The target is a putative adenylate kinase from Methanomicrobiaceae.

Target sequence: MMAAVTGTPGTGKSTVADILRKRGYSVIRQNDTIKPYIIERDSERDADVIDEDKWYEEFGKPDAVVEGHLTHILDADRIVILRLRPDILSERLKSRGYPDEKIRENLEAECLDTVLIETLDIHPEEHILEIDCTFLTPEETVDIIEEFLAGKRGYSFGNTDWSDYIGTLL

Starting binder: MTREELVERLIEVIIELIATKKEFQEKYREYRESDPEERARMEDDLDRMIRRLRQLLKEFMRLRRRLDQ

Folding the sequences together gives this model.
């Protein structure tokens, strides 16, 4: 079974992936797989442009957890979306040293449910779990993920409403 | 289009995104509570709402990109 752990940058995917690996899961990090698919540098976004279609086509379906902010586009059997309250997310992105424009773009994506909307466009609803990590430890988040992957927790999404934060970003 | 017009249009798209998301959430809750035959009848509506949400998100990104120029 392939499972994706996705979410906007700064939601804790990396830490969750590290804990899953320590618990014995096979973990593939998106960033270890994307370099051959980089088409160009978007200097305005301070980001790489990725050939997502080719990455998807060639990725296959390993028995692993795949961690990254684009992993929800892959042919995973389960998609876990990490969410985080935008004020906390903003602080994390600032500490990473992101330019202000890149921070705003990621906060907008989180406020507008971008990852969830993209996931619903691709995957059946019964494969999707959204986790609001705002008041969870990384270990508690991984406990919830494990329950979902084991079939002990049902799918759930649409319980996060950050729309009140969008006005501060305009 | 002026910067002010772009901002105004961006706000309109955000309002519609929020409204469409709430409508989808309500319809989806109804879907989950329905029997399989009723669910089958609701799937086209849910699919249309997901596609509309995707379209609105693409429009938001396009408008934001123009504002950043």
């Amino acid at each position: 079974m392939m499972a994706a752990v996705t979410g906007t940058p700064g939601t804790g995917k990396s830490t969750v992936a590290d804990i899953l690996r320590k618990r014995g899961y096979s973990v593939i990090r998106q960033n270890d797989t994307i370099k051959p698919y980089i088409i160009e540098r978007d200097s305005e976004r301070d980001a790489d442009v990725i050939d997502e279609d080719k990455w998807y086509e060639e990725f296959g379906k390993p028995d692993a957890v795949v961690e990254g902010h684009l992993t929800h586009i892959l042919d995973a059997d389960r998609i876990v979306i990490l969410r985080l309250r935008p004020d906390i997310l903003s602080e994390r992105l600032k500490s990473r040293g992101y330019p202000d424009e890149k921070i705003r773009e990621n906060l907008e994506a989180e406020c507008l449910d971008t990852v969830l909307i993209e996931t619903l466009d691709i995957h059946p609803e019964e494969h999707i779990l959204e986790i609001d990590c705002t008041f969870l430890t990384p270990e508690e988040t991984v406990d919830i993920i494990e329950e979902f992957l084991a079939g002990k927790r049902g799918y759930s999404f649409g319980n996060t409403d950050w729309s009140d934060y969008i006005g501060t970003l305009l | 289009m002026t910067r002010e017009e772009l901002v105004e249009r961006l706000i309109e798209v955000i309002i519609e995104l929020i409204a469409t998301k709430k409508e989808f959430q309500e319809k989806y809750r109804e879907y989950r509570e329905s029997d399989p035959e009723e669910r089958a009848r609701m799937e086209d509506d849910l699919d249309r709402m997901i596609r509309r949400l995707r379209q609105l998100l693409k429009e938001f990104m396009r408008l934001r990109r123009r504002l950043d120029q």

All structures here are predicted, and every effect on binding is a judgment computed from the modelled interface rather than a measurement.

## Step 1: Both helices

The starting binder is the first template, meaning the best design so far, and it receives I14→F + I18→T + R54→K + F60→N. In the first helix, I14 rests on target I166 and L170, and I18 on S163. In the second, R54 lies against target I117, E118 and D121, forming a salt bridge with E118, while F60 covers E108 and L112.

The modelled interaction gets much weaker, with no reliable placement of the binder. Losing nonpolar surface at 18 and 60 may contribute, but the changes cannot be separated. The template stays.

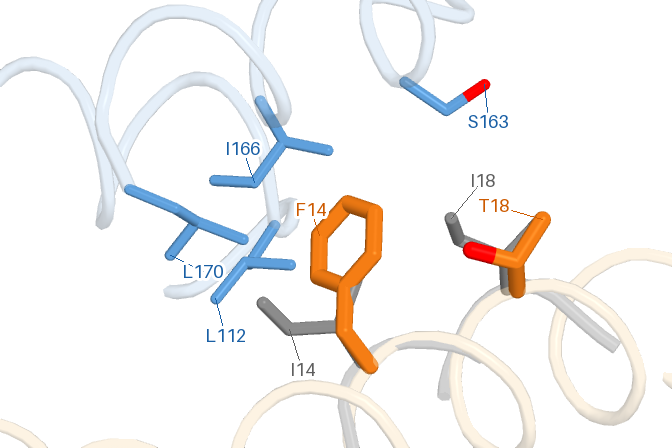
I14→F and I18→T overlaid on the template's pose near target L112, S163, I166 and L170, with old side chains gray, new ones orange and target residues blue. Each close-up shows one of several predicted models, with close polar atoms joined by dashes; the discussion ignores those that don't recur across predictions.

## Step 2: Position 17

L17→E replaces a first-helix leucine that sits against target L112.

The calculation strongly disfavors it and finds no convincing complex. A carboxylate probably pays heavily for shedding water beside a leucine, and the neighboring target D113 may repel it. L17 is retained.

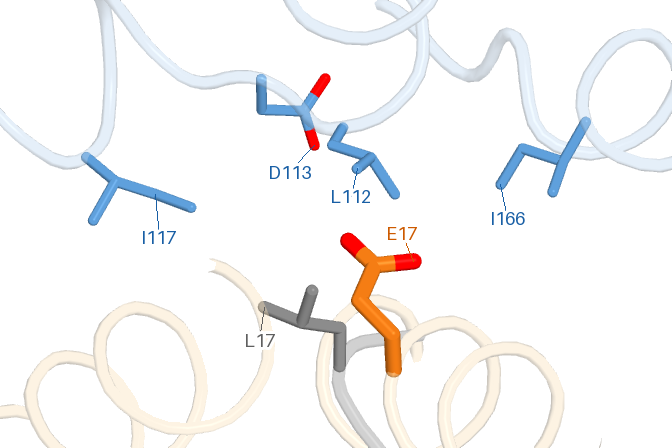
L17→E with target L112, D113, I117 and I166.

## Step 3: Position 24

F24→V shrinks a first-helix side chain whose ring touches target L120.

The modelled interaction is far weaker, and the binding pose becomes uncertain. Valine is still hydrophobic, so the likely problem is shape: a short, branched group cannot occupy the space of a flat ring. The change is dropped.

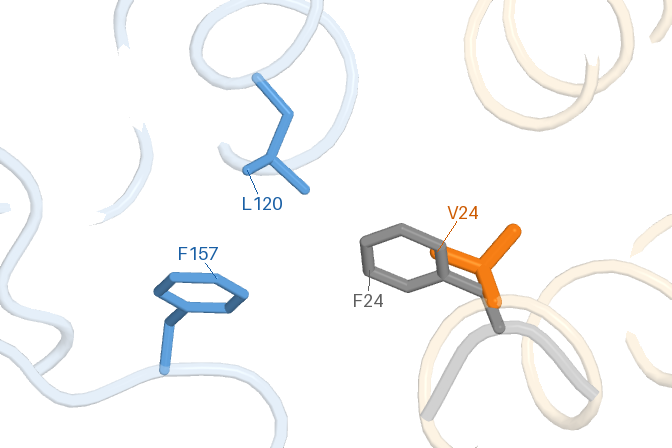
F24→V with target L120 and F157.

## Step 4: Positions 24, 28, 50 and 68

Next comes F24→Q + Y28→S + I50→M + D68→S. Binder F24 meets target L120, Y28 meets E125 and F157, and I50 meets L120 and D121. D68 pairs with target R104 but also lies near the like charges of E101 and E105.

This set is heavily disfavored by the calculation and is discarded. Q24 has no stable partner, S28 only grazes target F157, and S68 scarcely reaches E101, although M50 lies against I117 and L120. Removing rings and a salt bridge together plausibly explains the loss.

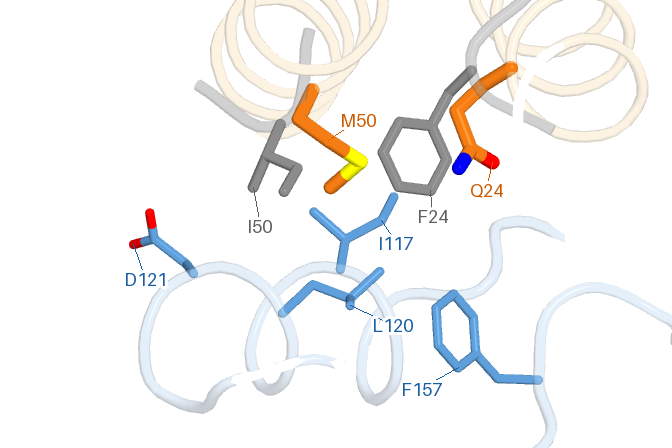
I50→M and F24→Q with target I117, L120, D121 and F157.

## Step 5: Position 18

I18→F enlarges the binder residue resting on target S163.

The modelled interaction weakens sharply. F18 keeps S163 and adds target L112, but the binder shifts position. With its present neighbors, the ring may fit only by displacing other parts of the interface. I18 remains.

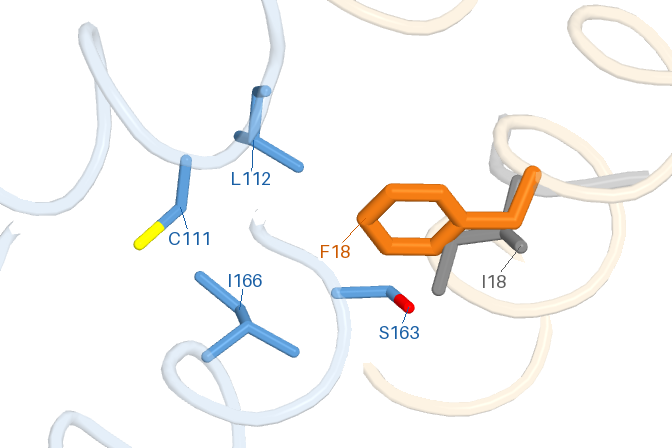
I18→F with target C111, L112, S163 and I166.

## Step 6: Positions 10, 54, 57 and 64

The changes are L10→R + R54→A + L57→I + R64→M. Binder L10 brushes target L170, and L57 sits on T114 and I117. R54 and R64 form salt bridges with target E118 and E108, respectively, and R64 also lies against the similarly charged R104.

The calculation strongly disfavors the combination. R10 now pairs with target E108 and I57 keeps the leucine's partners, but A54 touches only D121, and M64 hardly meets R45 and E108. Binder Q25 moves its backbone hydrogen bond from target G158 to T160. The new ion pair apparently cannot offset the losses, and the template stands.

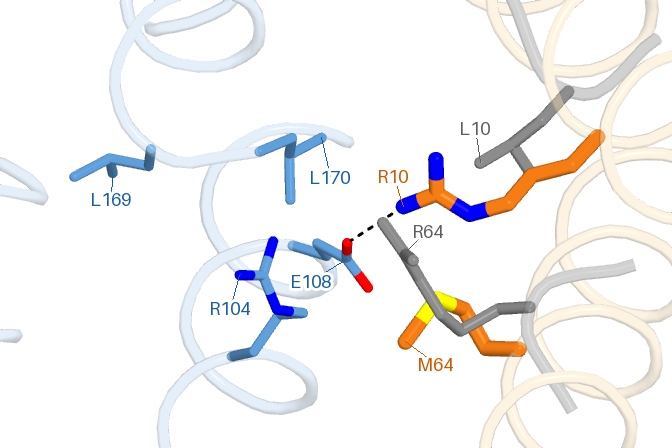
R64→M and L10→R with target R104, E108, L169 and L170.

## Step 7: Position 57

L57→D alters the second helix where it rests on target T114 and I117.

A much weaker modelled interaction follows, without a dependable pose. Aspartate would bring charge against nonpolar surface, near the acidic target E118, and it also supports helices less well than leucine. L57 is kept.

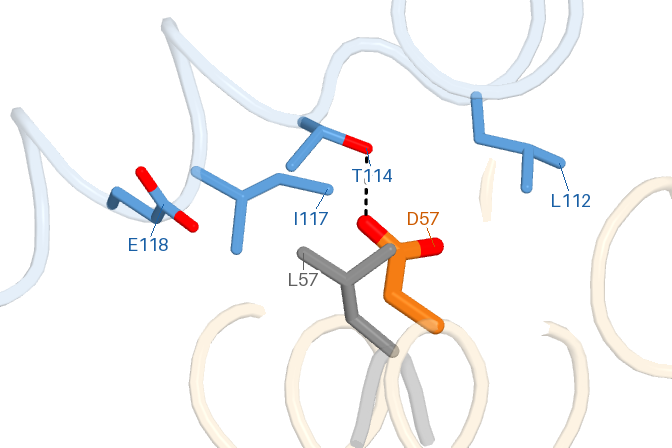
L57→D with target L112, T114, I117 and E118.

## Step 8: Position 14

I14→L moves the branch point of the binder side chain touching target I166 and L170.

The modelled interaction is essentially unchanged. L14 keeps both partners, suggesting that this spot accepts either shape. Elsewhere, binder Y31 settles against target E125, and Q25 loses its hydrogen bond to G158. The template keeps I14.

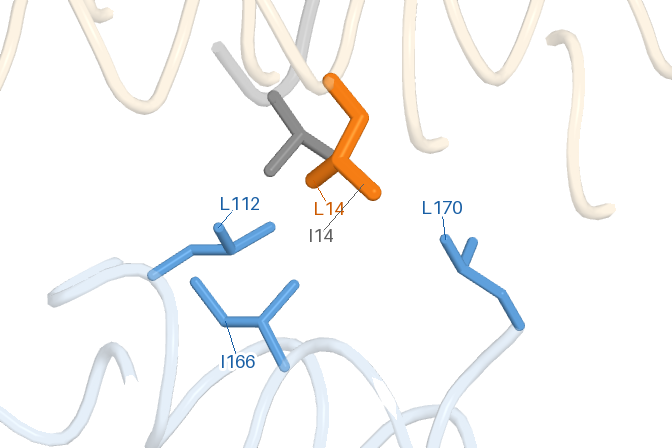
I14→L with target L112, I166 and L170.

## Step 9: Positions 21, 53, 60 and 61

This step makes K21→R + L53→F + F60→N + M61→Y. Binder K21 forms salt bridges with target D113 and D161. L53 touches target I117, F60 covers E108 and L112, and M61 just reaches T114.

The variant is strongly disfavored by the calculation, which cannot place it with confidence. F60→N again removes a ring from target L112, but crowding by the larger residues is also possible. Nothing carries forward.

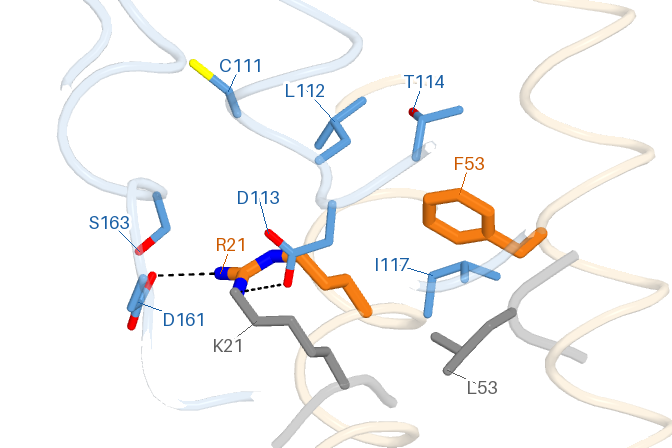
K21→R and L53→F with target C111, L112, D113, T114, I117, D161 and S163.

## Step 10: Positions 18, 32, 50 and 54

The template receives I18→F + R32→Q + I50→F + R54→L. Binder I18 touches target S163, R32 touches Y155, and I50 touches L120 and D121. R54 spans target I117, E118 and D121.

The calculation rates the variant about level with the template, which stays. F18 spreads over target C111, L112, S163, I166 and L169, and F50 adds I117. However, Q32 only skims Y155, and L54 retains just D121. Binder I14 trades target L170 for L169, while F24 and L53 lose their partners. Gains and losses seem to cancel. Compared with step 5, this shows that the predicted cost of F18 depends on the accompanying changes.

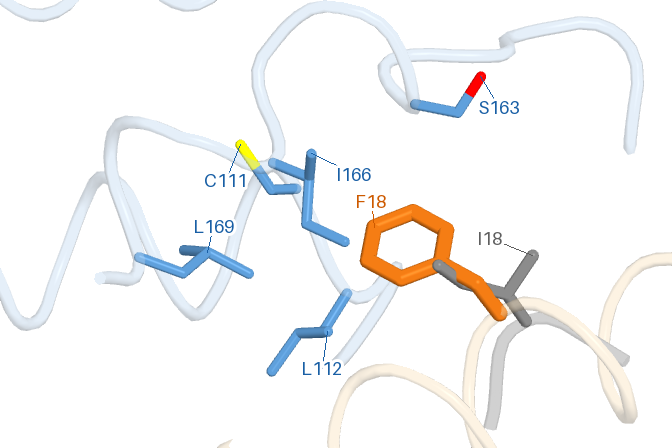
I18→F with target C111, L112, S163, I166 and L169.

## Step 11: Position 24

F24→H puts a smaller, more polar ring in place of the binder phenylalanine touching target L120.

The modelled interaction gets stronger, and this variant becomes the template. H24 makes only glancing contact with L120, so the contacts do not explain the gain. Set beside valine and glutamine at this position, the result suggests that a flat ring matters more than hydrophobicity.

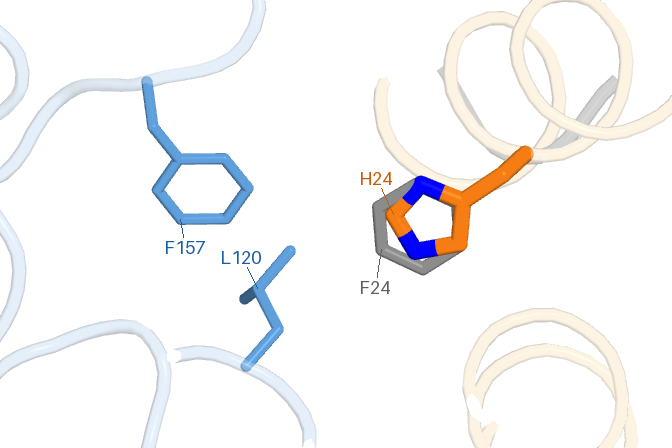
F24→H with target L120 and F157.

## Step 12: Position 64

R64→I replaces the second-helix arginine that lies along target R104 and pairs with E108.

The calculation disfavors this by a wide margin, and no clear pose emerges. Isoleucine lacks both the reach and the charge to engage E108, which apparently outweighs any relief of repulsion from R104. Methionine also gave up that salt bridge in step 6. R64 stays.

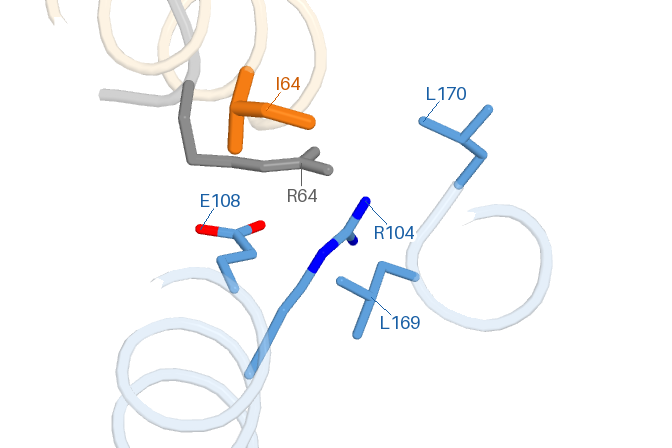
R64→I with target R104, E108, L169 and L170.

## Step 13: Position 50

I50→Y introduces a phenol where the second helix meets target L120 and D121.

The modelled interaction becomes far weaker, leaving the binder's placement unresolved, so I50 is kept. Bulk alone is an incomplete explanation, since phenylalanine fitted here in step 10. The hydroxyl may be hard to accommodate, or a ring may need that step's different neighbors.

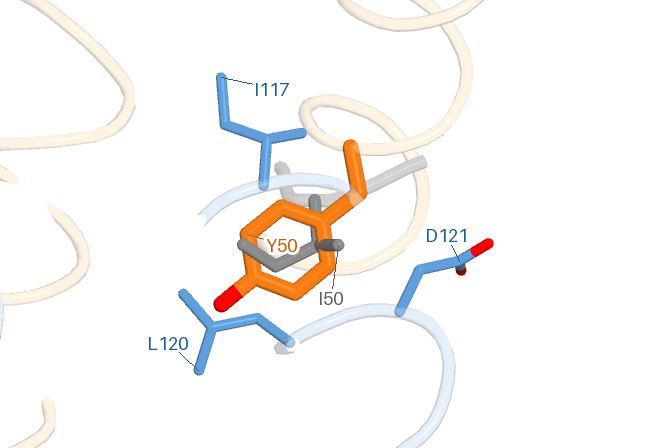
I50→Y with target I117, L120 and D121.

## Step 14: Position 25

Q25→N shortens the binder amide that hydrogen-bonds to the backbone of target G158.

The calculation shows no appreciable difference. N25 simply rests against G158, while binder R29 takes up a hydrogen bond to that backbone. Binder Y28 gains contact with target Y155, and R32 bonds to its backbone. Neighbors thus seem able to compensate. The template retains Q25.

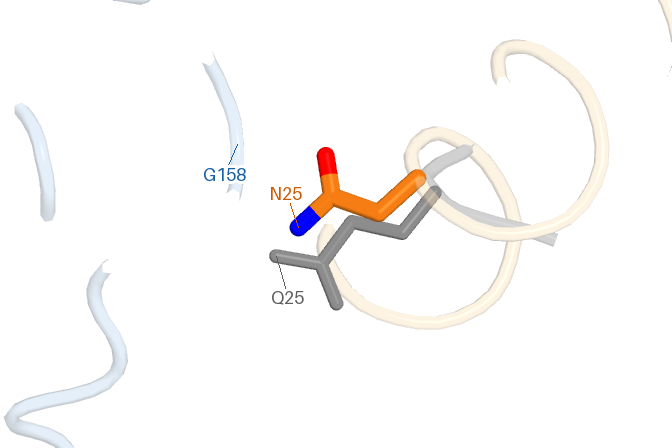
Q25→N with target G158.

## Step 15: Positions 21, 28, 32 and 53

Here the changes are K21→R + Y28→I + R32→L + L53→F. Binder K21 pairs with target D113 and D161, Y28 lies on E125 and F157, R32 now only brushes Y155, and L53 touches I117.

The modelled interaction is much weaker, with no trustworthy pose, and the set is dropped. K21→R and L53→F also appeared together in step 9, which casts suspicion on them without isolating either. Losing the ring at 28 may matter too.

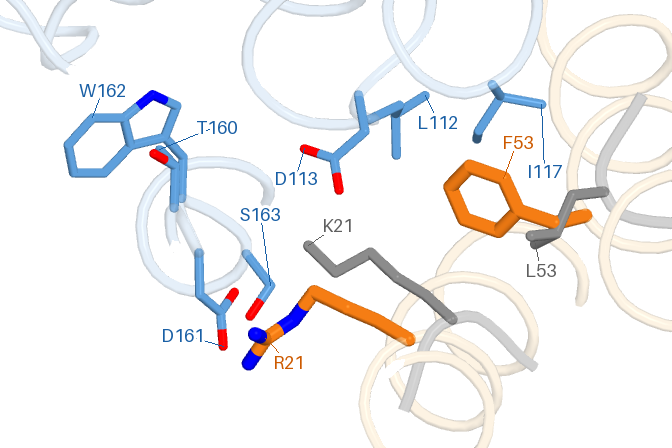
K21→R and L53→F overlaid on the template's pose, with target L112, D113, I117, T160, D161, W162 and S163.

## Step 16: Position 61

M61→F changes a second-helix residue that has no consistent target contact in this template.

The calculation favors it, and F61 joins H24 in the template. The ring lies against target E105, E108 and A109. It probably adds useful packing by covering the small alanine and the nonpolar stems of the glutamates.

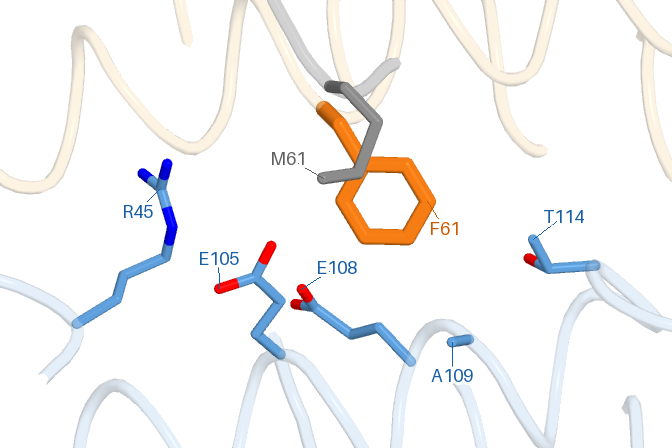
M61→F with target R45, E105, E108, A109 and T114.

## Step 17: Positions 14, 22, 28 and 51

This step combines I14→A + K22→H + Y28→H + R51→K. Binder I14 touches target I166 and L170, and K22 has no regular partner. Y28 rests on target E125 and F157, while R51 scarcely reaches D121.

The modelled interaction strengthens, and the whole set is adopted. H22 hydrogen-bonds to target D161, H28 keeps the tyrosine's partners while hydrogen-bonding to E125, and K51 forms a salt bridge with D121. A14 retains only L170, which binder L10 and I11 now also touch, and binder K21 gains a hydrogen bond to target S163. Better pairing with acidic groups is a plausible cause, but no single change can take the credit.

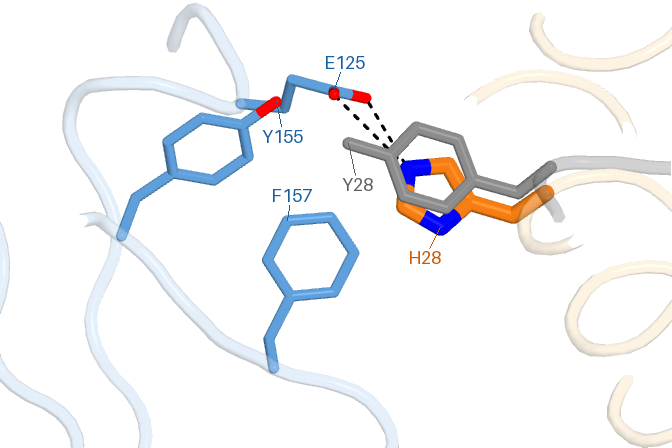
Y28→H with target E125, Y155 and F157.

## What the predictions favor

The best design overall carries I14→A + K22→H + F24→H + Y28→H + R51→K + M61→F. Its interface is confidently predicted, and the calculation favors it strongly over the start.

Final binder: MTREELVERLIEVAIELIATKHEHQEKHREYRESDPEERARMEDDLDRMIKRLRQLLKEFFRLRRRLDQ

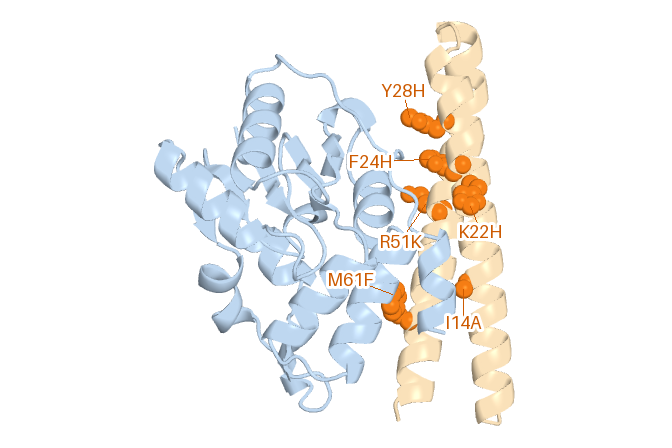
The final complex, with the target pale blue, the binder pale orange and side chains that differ from the start as orange spheres.

The predictions favor a nonpolar center, with binder L17 and L57 against target L112, T114 and I117, and an added ring at binder 61 over target E105, E108 and A109. Binder I18, I50, L53 and F60 complete this surface, though changes at 53 and 60 were tried only in combinations.

Around that center, the target's acidic groups appear to suit positive charges and hydrogen-bond donors. The evidence is clearest for binder R64 with target E108. The final model also pairs binder K21 with target D113 and D161, K51 with D121, R54 with E118 and D121, and H22 and H28 with D161 and E125, respectively. Histidine is the favored residue among those tried at binder 24, while 14 and 25 seem more forgiving.

The calculations argue against acids at binder 17 or 57, valine at 24, and loss of the long, positive side chain at 64. They also disfavor phenylalanine at 18 or tyrosine at 50 as lone changes, so added bulk is best placed where the interface has room for it.